Client: The target is an orphan protein from Pseudoalteromonadaceae: MKHLMFGVFILLMLSACGKKAEPEQTEIQQSPEVTLGQQFDSYQGLAWQVVEALQNQSTAQHLQDLTLKLISSSTGLFLNLKAQLPECEASLQAMANVTEFQQQQSDDTEALKNEITINLEPELPEFAAASCYHAQQLLLNPLAIYKLAQQTGLAQDDYQSAKLKMIDSFARIKQLELITAID

The starting minibinder is: DEEEFTEEEEEEIEEYAEELFKDLKEAEDNGRLFEFLQSLLDLLISMDKRRNIKPISELLKEFIEEYMEGNENAELLLEIIEAIMEVAEEQ

Consultant: Nothing here is measured, as all structures and effects on binding are a model's predictions.

Client: What does I80F do? I80, on the binder's helix 4, rests against the target's W48, I167 and F170.

Consultant: It brings a predicted gain and becomes the parent. F80 keeps those partners, while the binder shifts and its L33 reaches target W48. A larger, aromatic side chain probably fills this hydrophobic patch better.

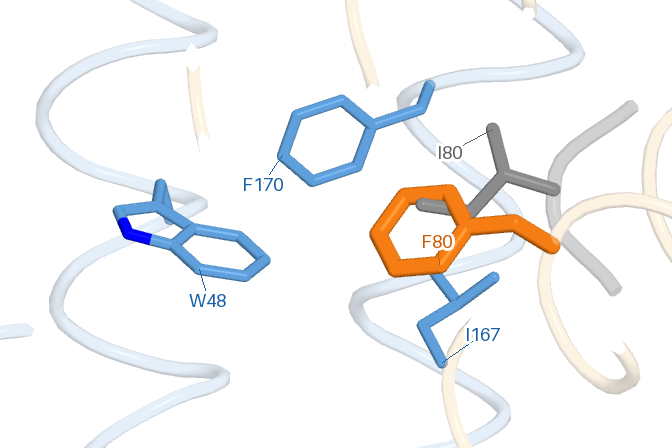
I80F with target W48, I167 and F170, showing the old side chain in gray, the new in orange and the target in blue. Throughout, dashed lines are the polar contacts of just the one model drawn; the text follows the consensus of the predictions, so the two can differ.

Client: And D48Q, on helix 2? The binder's D48 only grazes the target's Q175.

Consultant: Predicted binding is stronger, so this carries forward too. The pose adjusts and Q48 hydrogen-bonds to Q175, likely because glutamine reaches farther and can both donate and accept.

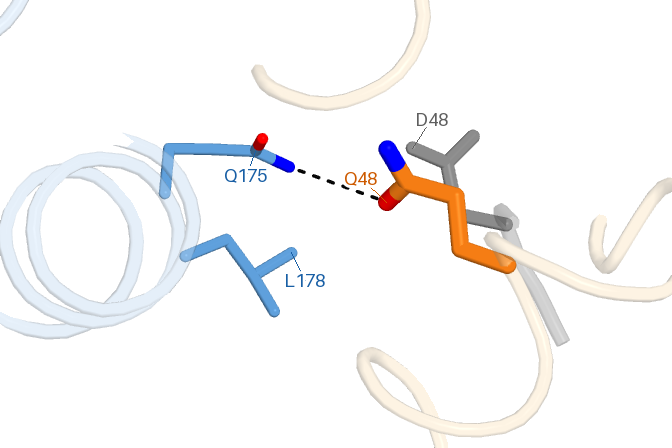
D48Q with target Q175 and L178.

Client: What about N30S? N30, on helix 1, has no lasting contact with the target.

Consultant: Predicted binding is essentially unchanged, and the parent stays. The pose moves, but serine finds no partner either.

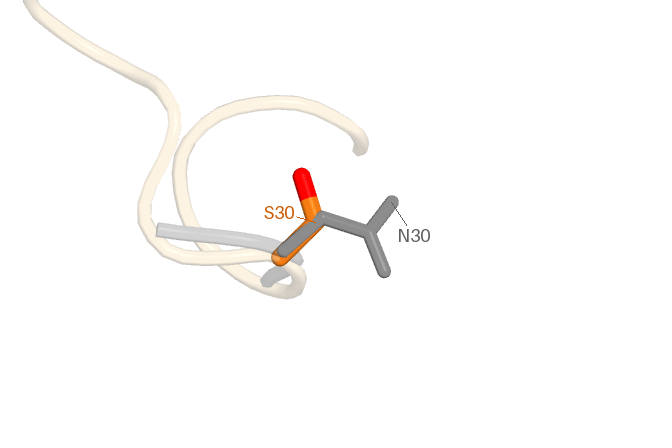
N30S, with the old binder overlaid on the new pose and no target residue close enough to draw.

Client: Take L41Y, L43I and Q48R, all on helix 2. L41 lies against target F170 and K174, L43 has no steady partner, and Q48 bonds to Q175.

Consultant: The predicted loss is large. Y41 keeps the same neighbors and I43 meets target M13, but R48 loses the hydrogen bond. That loss or tyrosine's bulk could be responsible; the variant cannot separate them.

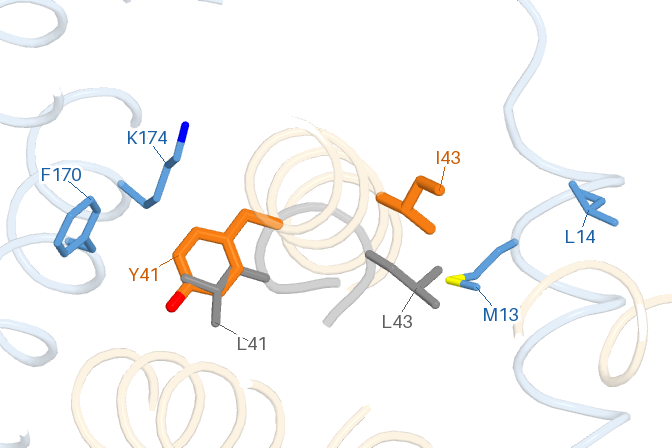
L41Y and L43I with target M13, L14, F170 and K174.

Client: How about F5L, F80I and I84Y? F5, in a loop, now has no regular contact. F80 covers target W48, I167 and F170, and I84 touches target A171.

Consultant: Predicted binding weakens. L5 stays unengaged and Y84 still meets A171, but I80 retains only I167. Since phenylalanine was favored on its own, undoing it probably contributes.

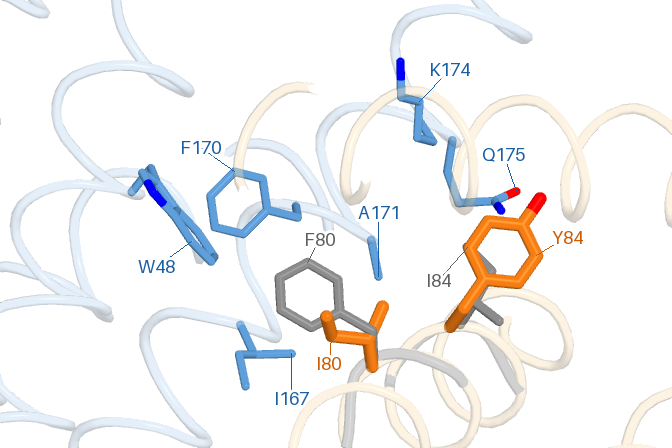
F80I and I84Y with target W48, I167, F170, A171, K174 and Q175.

Client: What of E8L, K49Y and F80Y? E8 on helix 1 has no partner, K49 on helix 2 leans on target L178, and F80 sits in its hydrophobic patch.

Consultant: They give a large predicted loss, and the binder cannot be placed reliably. Burying a hydroxyl at position 80 might be costly, but without trustworthy contacts that is a guess.

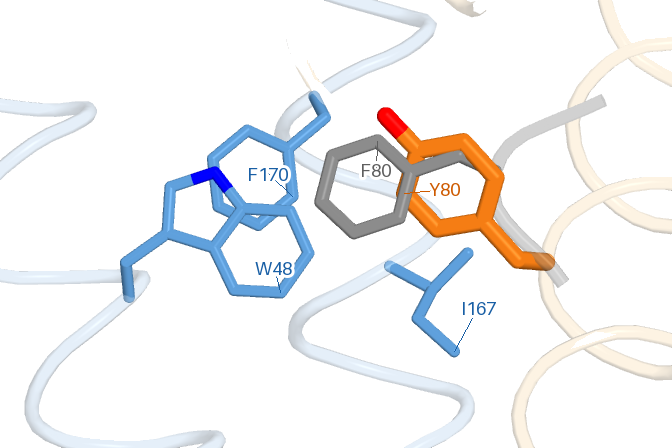
F80Y with target W48, I167 and F170.

Client: Suppose N30S is combined with L40V and K49R. Neither N30 nor helix 2's L40 holds onto the target, while K49 touches its L178.

Consultant: This variant shows a predicted gain and takes over as parent. R49 still meets L178, S30 and V40 engage nothing, and the shifted pose brings binder E15 against target F6. The contacts don't really explain the gain.

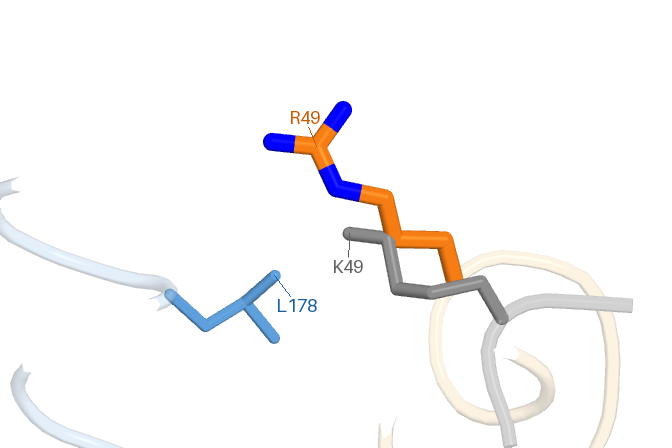
K49R with target L178.

Client: And Q38M, I45L and E86R? On helix 2, Q38 hydrogen-bonds to target Q44 and I45 touches target K174 and L178. E86, on helix 4, has no partner.

Consultant: Stronger predicted binding makes this the parent. M38 lies against target F170 and K174, L45 adds Q175, and R86 forms a salt bridge with target D168, though near the like-charged R172. Broader nonpolar packing and the new charge pair plausibly outweigh the lost hydrogen bonds, which include binder Q48's. No single mutation can be credited.

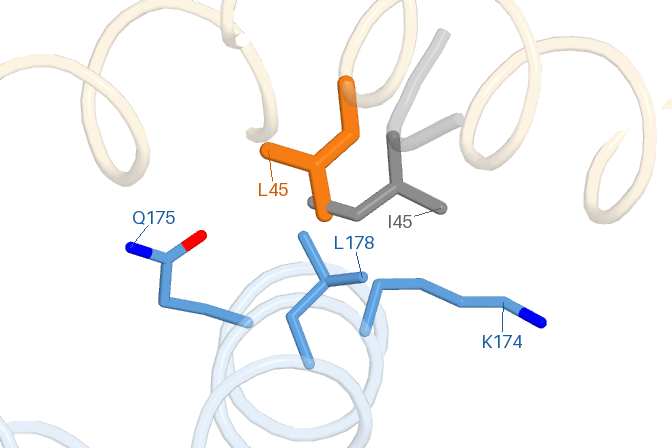
I45L with target K174, Q175 and L178.

Client: What happens with L45F, M47V and F80L? L45 contacts target K174, Q175 and L178, helix 2's M47 brushes target F9, and F80 spans W48, I167 and F170.

Consultant: There is a predicted loss. F45 adds target A171, but V47 touches nothing steadily and L80 holds only I167. As with isoleucine, an aliphatic side chain at 80 seems to cover too little, though the other mutations may share the blame.

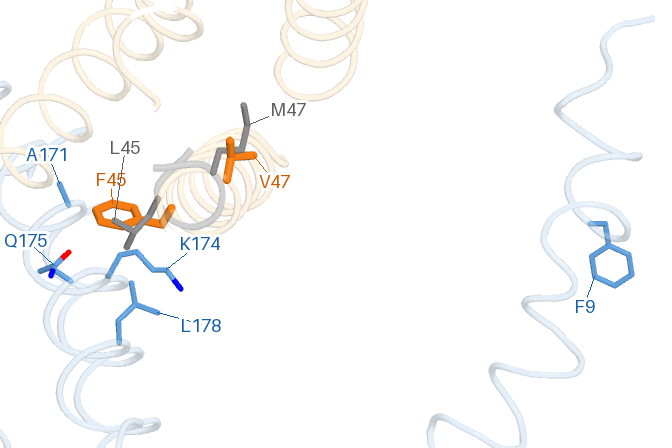
L45F and M47V with target F9, A171, K174, Q175 and L178.

Client: And A74M alone? A74, on helix 4, makes no steady target contact.

Consultant: Predicted binding is weaker. M74 finds no partner, yet binder M38 and D42 lose their packing against target K174, and L41 loses F170. The added bulk may disturb how the binder's helices fit together.

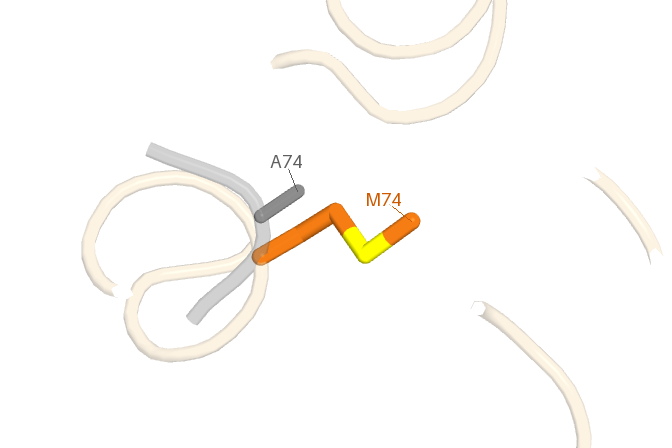
A74M, with no target residue near enough to show.

Client: Consider F34M, L41F and E79M. Helix 2's F34 touches target Q44, W48 and F170, and L41 touches F170 and K174. Helix 4's E79 hydrogen-bonds to target Q160, pairs with K163 and rests on L164 and I167.

Consultant: The result is a predicted loss. M34 keeps its partners and F41 adds target A171. M79 still lies along K163, L164 and I167 but makes neither polar bond, which may be the cost.

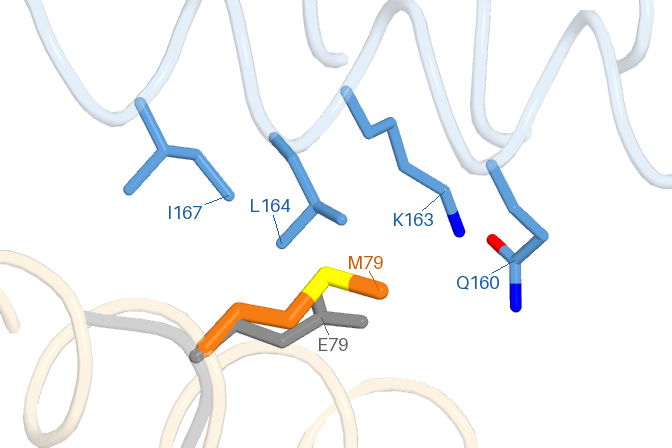
E79M with target Q160, K163, L164 and I167.

Client: What about F34Y, E35K and Q91N? F34 meets target Q44, W48 and F170, its neighbor E35 has no partner, and the terminal Q91 skims target A130.

Consultant: Predicted binding is much weaker. N91 hydrogen-bonds to target H134 and Q175, and K35 stays free. However, Y34 loses Q44, and the shifted pose separates binder M38 and L41 from target K174. The new bonds apparently cannot make up for looser helix 2 packing.

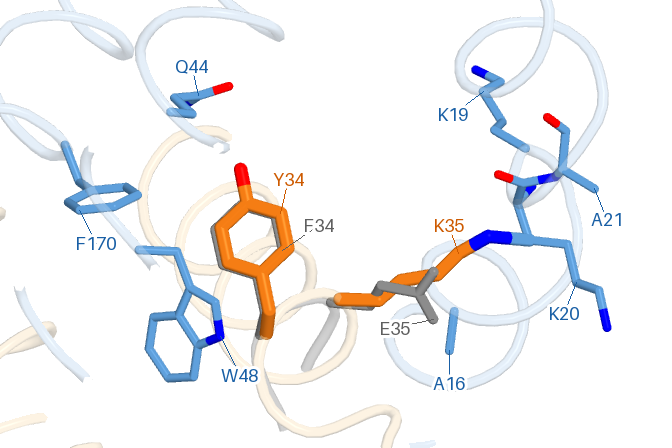
F34Y and E35K with target residues including Q44, W48 and F170.

Client: And E8Q, where E8 has no lasting target contact?

Consultant: Predicted binding holds about level, so the parent stays. Q8 is equally unengaged, suggesting this charge matters little.

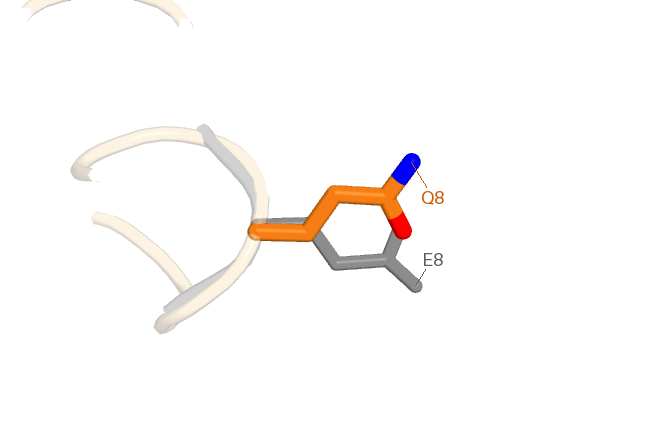
E8Q, with the old binder overlaid on the new pose and no target residue within drawing range.

Client: How do L33I, F34E and E79F fare? Helix 2's L33 touches target W48, and F34 touches Q44, W48 and F170. E79 bonds to target Q160 and K163.

Consultant: A large predicted loss follows. I33 keeps W48, E34 retains only W48, and F79 packs without the polar bonds. The likely trouble is putting charge on an aromatic surface while removing it beside a lysine.

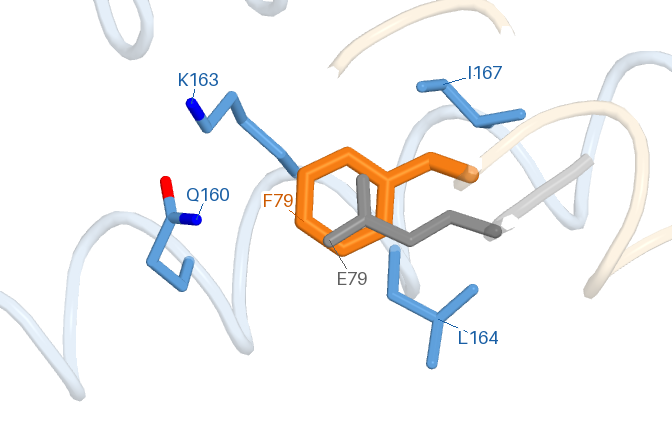
E79F with target Q160, K163, L164 and I167.

Client: What does L76E do? L76, on helix 4, sits against target W48.

Consultant: Predicted binding falls sharply, and no dependable pose emerges. A carboxylate beside that tryptophan would probably shed water without finding a compensating partner.

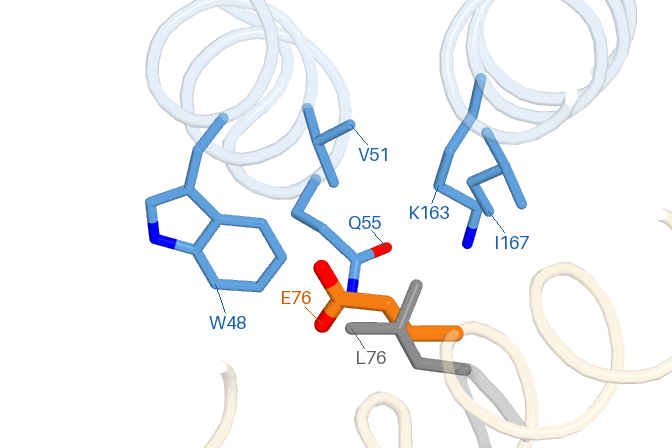
L76E overlaid on the parent's pose, with target W48, V51, Q55, K163 and I167.

Client: And L76I, replacing the same leucine at target W48?

Consultant: Predicted binding hardly changes, and leucine stays. The pose shifts and I76 meets target Q55 instead. Set beside glutamate, this suggests that nonpolar character matters more here than exact shape.

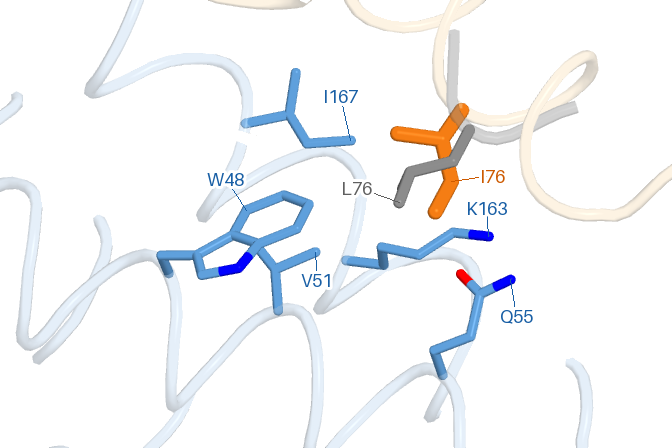
L76I with target W48, V51, Q55, K163 and I167.

Client: What about R49Q? R49 rests on target L178.

Consultant: There is no clear predicted gain or loss, so the parent stands. Q49 also touches L178, so the contact probably depends on the side chain's carbon stem more than its charge.

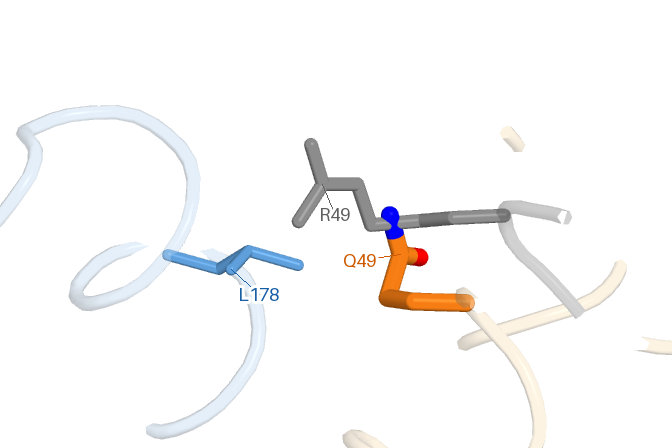
R49Q with target L178.

Client: Which design comes out best overall?

Consultant: The parent carrying N30S, Q38M, L40V, I45L, D48Q, K49R, I80F and E86R. Its predicted binding is much stronger than the starting design's, and its interface is modelled with confidence.

Its sequence is: DEEEFTEEEEEEIEEYAEELFKDLKEAEDSGRLFEFLMSVLDLLLSMQRRRNIKPISELLKEFIEEYMEGNENAELLLEFIEAIMRVAEEQ

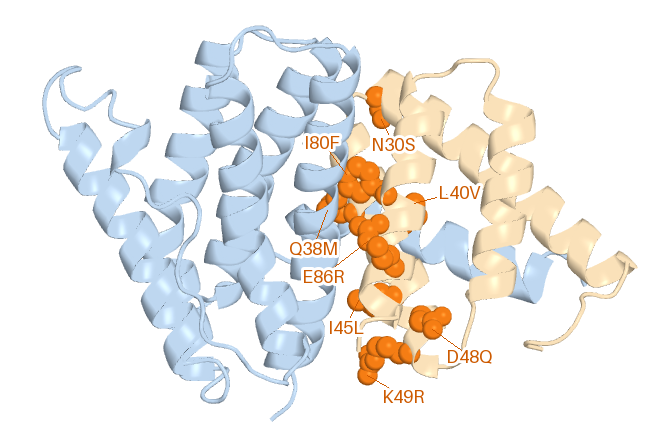
The final complex, with the target pale blue, the binder pale orange and side chains that differ from the start as orange spheres.

Client: What does this target want from a binder?

Consultant: The predictions favor a nonpolar core from helices 2 and 4 over target W48, I167 and F170. Phenylalanine at binder position 80 has the most direct support, alongside F34, L33, L37 and either leucine or isoleucine at 76. Binder M38, L41 and L45 extend that packing along target F170, K174 and L178, while I84 and V87 cover target A171. Position 49 accepts arginine or glutamine.

Around the edge, the predictions favor complementary charges: binder E79 with target K163 and Q160, D42 with K174, R86 with D168, and E90 with R172, though none is tested alone.

They argue against glutamate at 76 and methionine at 74. Less certainly, because other mutations come along, they also disfavor replacing F34, L41 or F80, or giving up E79's polar bonds.